The binder in this exercise covers a mostly helical surface near the C-terminus of a lysozyme, where hydrophobic side chains lie among polar and charged ones. The binder is a nanobody, with three variable loops (CDR1, CDR2 and CDR3) on a supporting framework. All structures and binding effects here are computed rather than measured, and may be mistaken.

Target sequence: MNIVDLIALFEGYRARAYHCSEGYPTIGYGKKLGPKGAPLDFYQLEVSERVAKFWLEEDIRELAPVANTLCPGLDGVRHGALISMVYQMGERGVKKFKKMLSALAAGDWQRAHDEALDSVWANQTPHRAQKTAIMLLTGEWPA

Starting binder: QVQLQESGGGLVQPGGSLRLSCAASGTIFSINAMGWYRQAPGKERELVASITSKGRTYYAESVEGRFTISRDNVKNTLYLQMNSLKPEDTAMYYCRDFNTQSWGQGTQVTVSS

Co-folded model of the target and the binder:
């Protein structure tokens, strides 16, 4: 398992534009196309799964340095957990997890897990949050 | 040093129950996150359940609703209650302390008719 495959699993593939749960026009593996509430009629395109996966790979490559600045020195699994969070809620969103980030910097994996789950994010997307938090606790890809 | 000793494994019929125990010594058990892993022959070791010091639990999808992890901080013991056992639950079960990265030696669970 690698971070591209994990995010692809979380986001799922859609060939045509749709509104995500937050109301953004979205396509492929969760790629935002425009502003919240924009009519889908403005996005009359189709993307193959192969091209959508290439977009995801490129987006993740750009996010890896962002995740590293949030918490440098993490192993690949925990770094991947941060990348997944940044992909979902943006750098600003993840910066709000101050106790989680402090715990990660200290290597306090249990506290990082607990602080990640003590969040509105965990209430809104509980299965994704639980799998992400267990990566922080264990340093292992979810089964 | 941290020492973990599993017990409670054995042979059981499908649909049966077992309770695994993991006695911990050489650590401050009450502040540590703990987990149960299993490894079937020819398979990779997998996380079955975990519990943090604050009592937050996690279960693998394959055991959700059938297994319950718990801890007794007075006895420094981790438990796994295993109900509705299936042949695919057959494995060596290991206790893990996530804070010290310590493992037990394992206890065998065999589910067959």
């Amino acid at each position: 398992m690698n971070i591209v495959d994990l995010i692809a699993l979380f986001e799922g593939y859609r060939a045509r534009a749709y509104h995500c749960s937050e109301g953004y026009p979205t396509i492929g593996y969760g790629k935002k196309l425009g502003p919240k509430g924009a009519p889908l009629d403005f996005y009359q395109l189709e993307v193959s799964e192969r091209v959508a996966k290439f977009w995801l790979e490129e987006d993740i490559r750009e996010l890896a340095p962002v995740a590293n600045t949030l918490c440098p020195g993490l192993d690949g699994v925990r770094h991947g957990a941060l990348i997944s969070m940044v992909y979902q809620m943006g750098e600003r969103g993840v910066k709000k997890f101050k106790k989680m980030l402090s715990a990660l910097a200290a290597g306090d994996w249990q506290r990082a897990h607990d602080e990640a789950l003590d969040s509105v994010w965990a209430n809104q997307t509980p299965h994704r949050a639980q799998k992400t938090a267990i990566m922080l606790l264990t340093g292992e890809w979810p089964a | 040093q941290v020492q973990l000793q599993e017990s409670g494994g054995g042979l059981v019929q499908p649909g049966g129950s077992l309770r695994l125990s993991c006695a911990a010594s050489g650590t401050i058990f009450s502040i540590n996150a703990m987990g149960w892993y299993r490894q079937a022959p020819g398979k990779e070791r997998e996380l079955v359940a975990s519990i943090t010091s604050k009592g937050r639990t996690y279960y693998a999808e394959s055991v959700e609703g059938r297994f319950t992890i718990s801890r007794d901080n007075v006895k420094n013991t981790l438990y796994l209650q295993m109900n509705s056992l299936k042949p695919e639950d057959t494995a060596m079960y290991y206790c893990r302390d996530f804070n010290t990265q310590s493992w037990g030696q394992g206890t065998q669970v065999t589910v067959s008719s």

Numbering runs sequentially along each chain, without an antibody scheme. Each step mutates the parent sequence, meaning the best design so far, and is compared with it.

## Step 1: K54R, Y58W, N99D

If we introduced K54R and Y58W in CDR2 and N99D in CDR3, should we expect the binder to improve? No, expect a large decline. In the parent, Tyr58 packs against target Ile134, while Lys54 and Asn99 only graze the target. The variant has no reliable modelled pose, and no single mutation can be blamed.

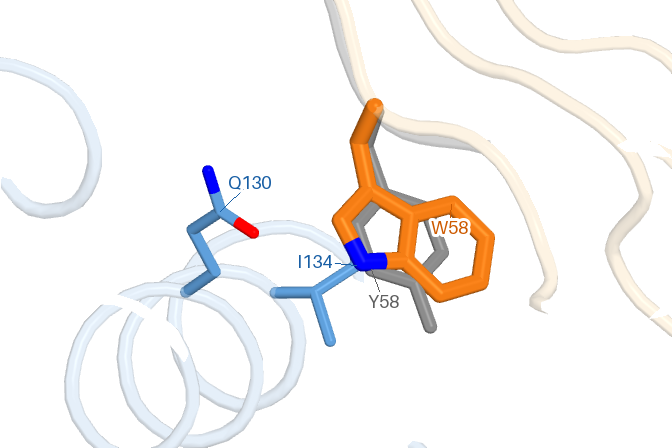
Y58W overlaid on the parent's pose near Gln130 and Ile134, with the old side chain gray, the new one orange and target residues blue. The close-ups each come from a single predicted structure, whose polar contacts are dashed; a bond that most other predictions lack is treated as absent in the text.

## Step 2: Y58W

Would Y58W alone hurt the binder's grip on the target? Yes, it is predicted to weaken binding. Tryptophan still rests on target Ile134, but binder Thr52 and Arg56 lose their packing against target Asp114. The larger ring may nudge CDR2 out of place.

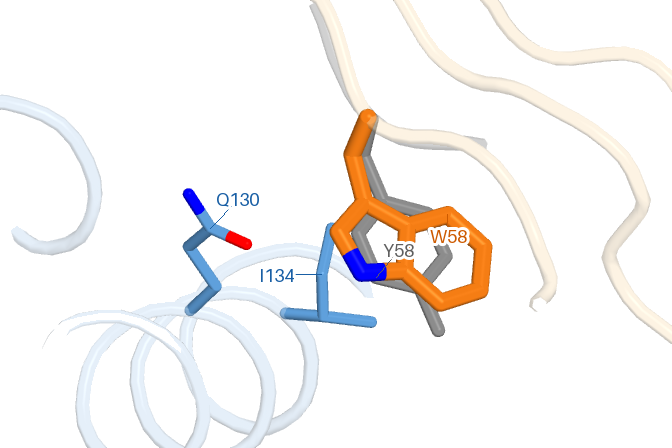
Y58W beside target Gln130 and Ile134.

## Step 3: Y58D

Weaker or stronger: the binder with Y58D? Much weaker, by prediction. No dependable pose emerges. A short, charged aspartate is probably a poor substitute for the ring that covers the target's hydrophobic Ile134.

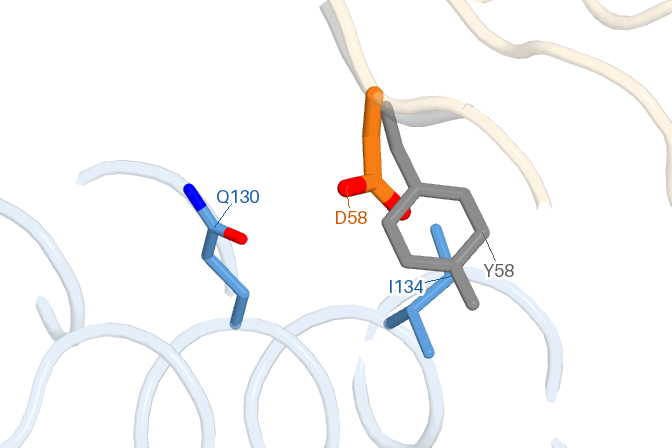
Y58D overlaid on the parent's pose near target Gln130 and Ile134.

## Step 4: A33L, S50M, R96H

How does predicted affinity change with A33L, S50M and R96H? It falls steeply, leaving the pose uncertain. In the parent, CDR1's Ala33 fits against target Gln110 and Leu137, CDR2's Ser50 brushes Ile134 and Leu137, and CDR3's Arg96 forms a salt bridge with Glu140. Crowding at the two small positions, loss of that bridge, or both could be responsible.

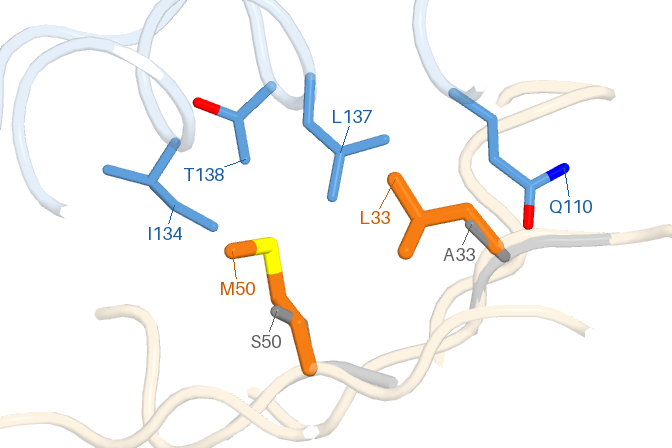
A33L and S50M overlaid on the parent's pose near target Gln110, Ile134, Leu137 and Thr138.

## Step 5: I31E

Would I31E in CDR1 be considered an affinity-maturing change? Yes, it matures predicted affinity. Both isoleucine and glutamate hydrogen-bond to target Gln110 through the backbone, so the contacts do not explain the gain. I31E enters the parent sequence.

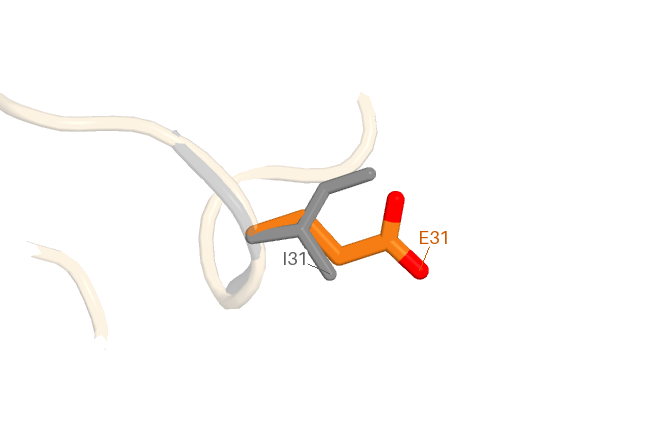
I31E, with no target residue close enough to be drawn.

## Step 6: S53V, Y58V, R96Y

Is the combination of S53V, Y58V and R96Y bad news for binding? Yes, predicted binding suffers badly. No convincing pose remains. The mutations remove the Ser53 hydroxyl that bonds to target Gln110, the ring over Ile134 and the positive charge paired with Glu140, and any of these losses could matter.

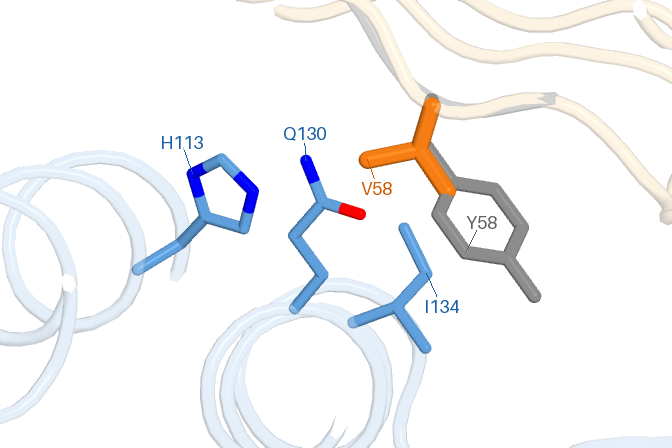
Y58V overlaid on the parent's pose near target His113, Gln130 and Ile134.

## Step 7: E31Q, A33Y, F98W

If we introduced E31Q, A33Y and F98W, should we expect an improvement? No, expect a sharp decline. Glutamine could keep the backbone bond at position 31. However, binder Ala33 and Phe98 both already press on target Leu137, so enlarging them may overfill the space, though there is no trustworthy pose to confirm it.

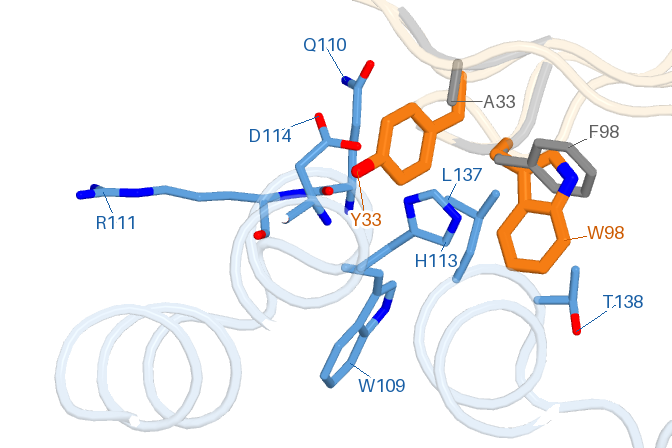
A33Y and F98W overlaid on the parent's pose near target Gln110, Leu137 and Thr138.

## Step 8: F29K, E31I, R56L

Would F29K, E31I and R56L hurt the binder's grip? Yes, they weaken predicted binding. Position 29 makes no steady contact either way, and E31I undoes the earlier gain. Arg56 packed against target His113, Asp114 and Leu117 and formed a salt bridge with Asp114, whereas leucine hardly reaches them. Binder positions 31 and 53 also lose their backbone bonds to target Gln110, and Thr52 its packing there. New packing by binder Lys54 and Tyr58 apparently cannot compensate.

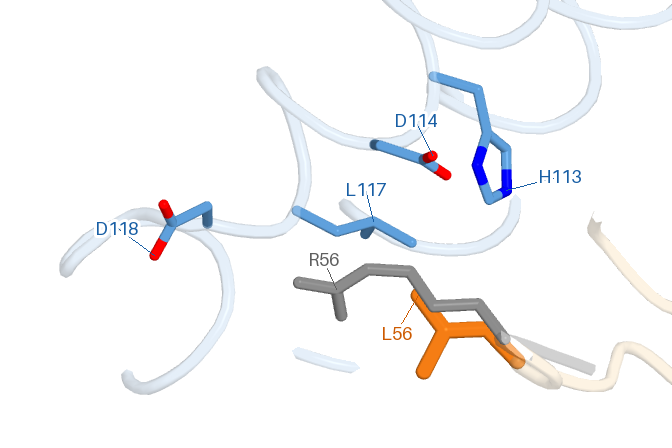
R56L beside target His113, Asp114, Leu117 and Asp118.

## Step 9: I28N, S53G, K54R

Weaker or stronger: the binder with I28N, S53G and K54R? Stronger, in the model. Position 28 stays clear of the target, and Gly53 keeps only the backbone bond to target Gln110. Where Lys54 grazed target Asp114, Arg54 packs against it and forms a salt bridge with Glu115. Binder Tyr58 gains packing on Gln130, while Arg56 loses its bridge to Asp114. Arginine's reach toward the acidic residues is a plausible cause, but is not isolated. All three mutations carry forward.

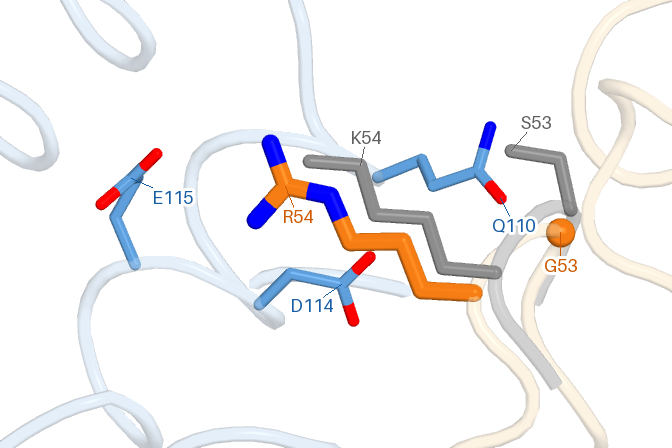
K54R and S53G beside target Gln110, Asp114 and Glu115.

## Step 10: E31R, R54K, Y58K

What happens to predicted affinity with E31R, R54K and Y58K? It drops sharply. The binder moves to a different surface, where Arg31 pairs with target Glu57 and Glu58 and Lys54 with target Asp59, though each also lies near a positive charge. Lys58 merely brushes target Glu91. Losing the ring on Ile134 and the arginine at Glu115 may have undermined the original pose.

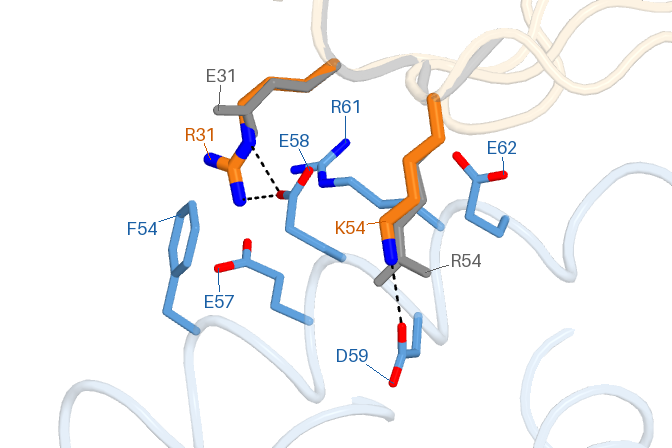
R54K and E31R, with the old binder laid onto the new pose near target Glu57, Glu58, Asp59, Arg61 and Glu62.

## Step 11: S50E, F98Y, N99Y

Would S50E, F98Y and N99Y count as affinity-maturing? No, they severely erode predicted affinity. The binder cannot be placed with confidence. Glu50 would bring charge toward target Ile134 and Leu137, Tyr98 adds a hydroxyl to the ring on Leu137 and Thr138, and Tyr99 adds bulk near Gln110. Their effects cannot be separated.

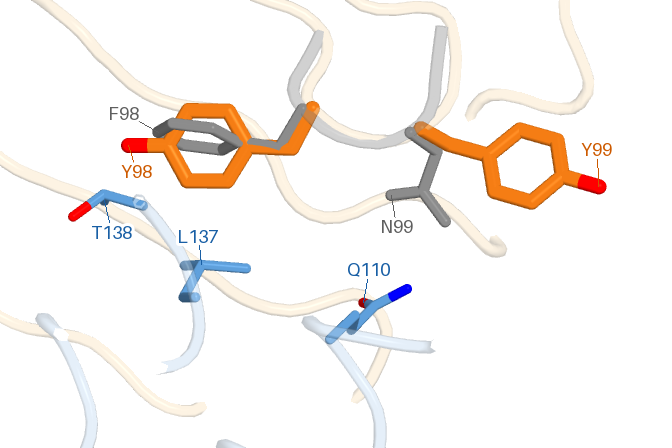
F98Y and N99Y overlaid on the parent's pose near target Gln110, Leu137 and Thr138.

## Step 12: N32R, T52E, F98R

Are N32R, T52E and F98R bad news? Yes, expected binding suffers greatly, with no settled pose. Binder Asn32 only skims target Gln110, but Thr52 nestles against Gln110, His113 and Asp114, hydrogen-bonding to the last. Glutamate there could repel Asp114, while Arg98 would put charge against hydrophobic Leu137.

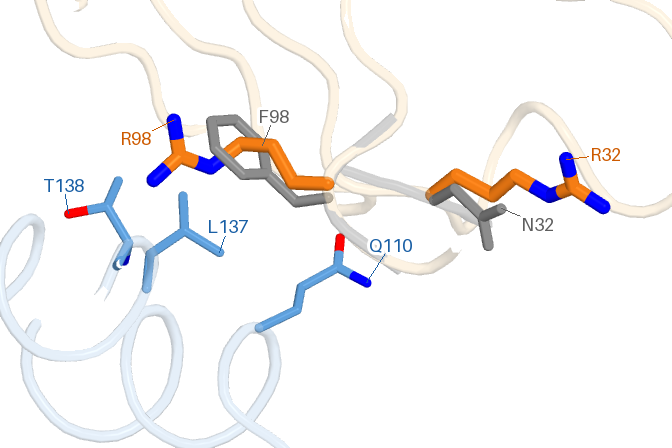
F98R and N32R overlaid on the parent's pose near target Gln110, Leu137 and Thr138.

## Step 13: A33L, G53D, R56Y

If we introduced A33L, G53D and R56Y, should we expect an improvement? No, expect a steep decline. The pose is unreliable. Leu33 may again crowd target Gln110 and Leu137, Asp53 brings negative charge near an acidic patch, and Tyr56 replaces the arginine lying along His113, Asp114 and Leu117. None is tested alone.

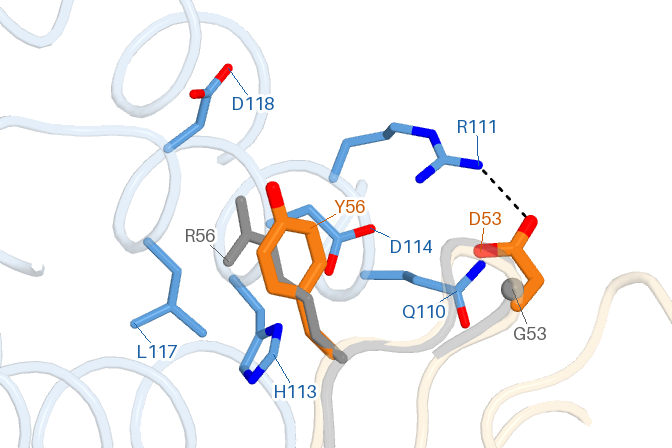
R56Y and G53D among target Gln110, His113, Asp114, Leu117 and Asp118.

## Step 14: S50G, R56Y, Y58R

Would S50G, R56Y and Y58R hurt the binder's grip? Yes, predicted binding weakens greatly. No clear pose is found. Binder positions 50 and 56 change too, but losing Tyr58 from target Gln130 and Ile134 is a reasonable suspect, given the earlier single mutations there.

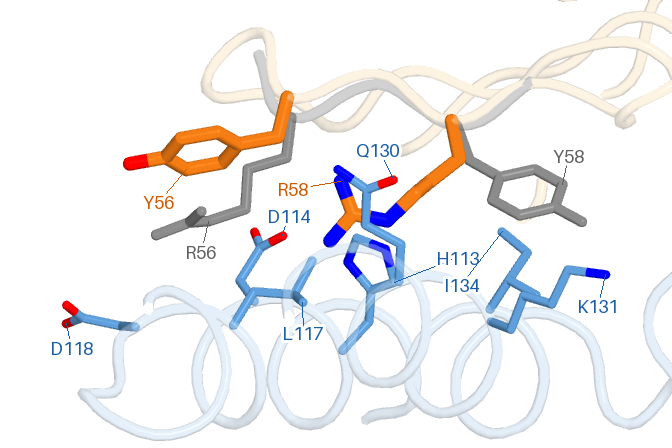
Y58R and R56Y overlaid on the parent's pose near target Asp114, Leu117, Gln130 and Ile134.

## Step 15: S50D, T52K, F98Y

Weaker or stronger: the binder with S50D, T52K and F98Y? The prediction is far weaker, without a credible pose. Lysine might complement target Asp114, yet may be too long for Thr52's snug position. Asp50 and Tyr98 also add polarity near target Leu137.

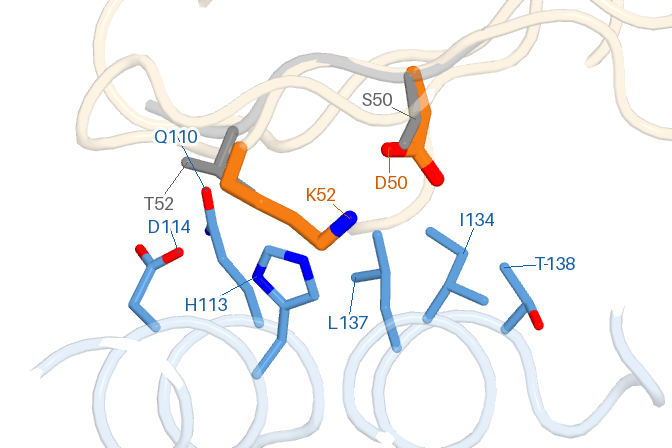
T52K and S50D overlaid on the parent's pose near target Gln110, Asp114, Ile134 and Leu137.

## Step 16: N32S, S50W, F98Y

How does predicted affinity respond to N32S, S50W and F98Y? It falls a long way, and the pose is unresolved. Binder Asn32 makes little contact, but tryptophan may not fit where Ser50 faces target Ile134 and Leu137. F98Y is again a suspect, though never isolated.

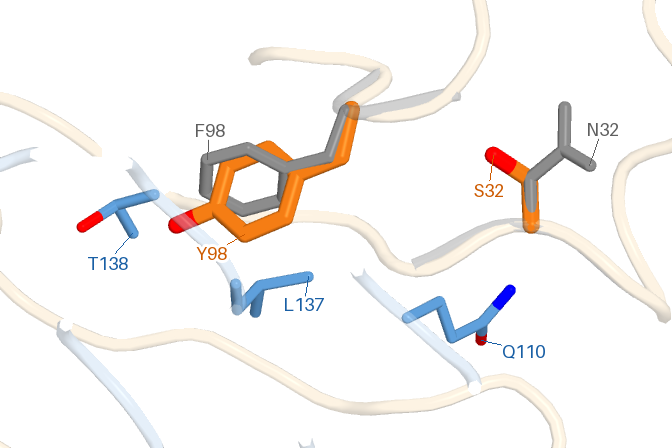
F98Y and N32S overlaid on the parent's pose near target Gln110, Leu137 and Thr138.

## Step 17: E31L, G53S, R56F

Would E31L, G53S and R56F be considered affinity-maturing? Yes, predicted affinity improves. Leu31 keeps the backbone bond to target Gln110, and Ser53 restores a side-chain hydrogen bond to it. Phe56 packs against target Asp114, Leu117 and Asp118, giving up arginine's contact with His113, and binder Arg54 gains a salt bridge to Asp118. The ring may cover Leu117 well, but the similar tyrosine fared poorly in other combinations, so the credit belongs to the set. All three are kept.

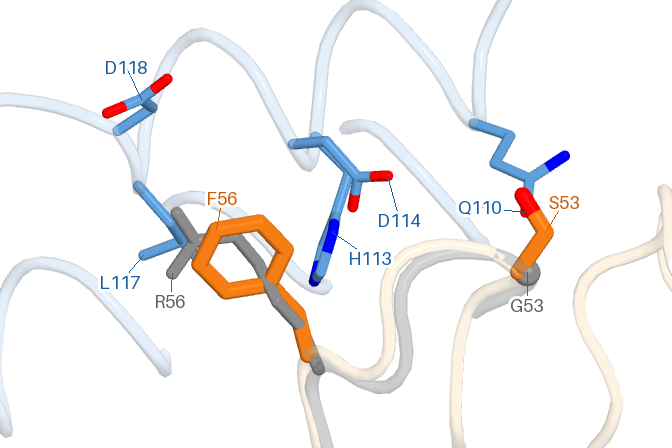
R56F and G53S beside target Gln110, His113, Asp114, Leu117 and Asp118.

## What this target wants from a binder

The best design comes from step 17 and carries I28N, I31L, K54R and R56F relative to the start. It is predicted to bind far better, with a confidently modelled interface.

Final binder: QVQLQESGGGLVQPGGSLRLSCAASGTNFSLNAMGWYRQAPGKERELVASITSRGFTYYAESVEGRFTISRDNVKNTLYLQMNSLKPEDTAMYYCRDFNTQSWGQGTQVTVSS

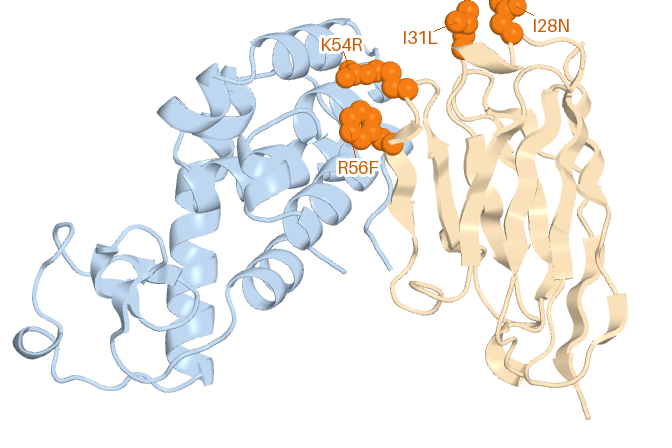
The whole final complex, target pale blue and binder pale orange, with side chains that differ from the start as orange spheres.

The predictions favor a binder that covers the target's hydrophobic residues: Tyr58 and framework Leu47 on Ile134, Ala33 and Phe98 on Leu137, and Phe56 on Leu117. Target Gln110 takes backbone hydrogen bonds from binder positions 31, 33 and 53, plus one from the Ser53 side chain, while binder Thr52 bonds to Asp114. Complementary charges complete the interface: binder Arg54 meets Glu115 and Asp118, Arg96 meets Glu140 with support from Tyr37, and Glu61 meets Lys131.

The clearest predicted preference is for keeping Tyr58, since both tryptophan and aspartate do worse as single mutations. Position 31 accepts varied side chains. The predictions also argue against adding bulk or charge at binder positions 33, 50 and 52, or replacing Arg96 or Phe98, though these cautions rest on combined mutations and are less certain.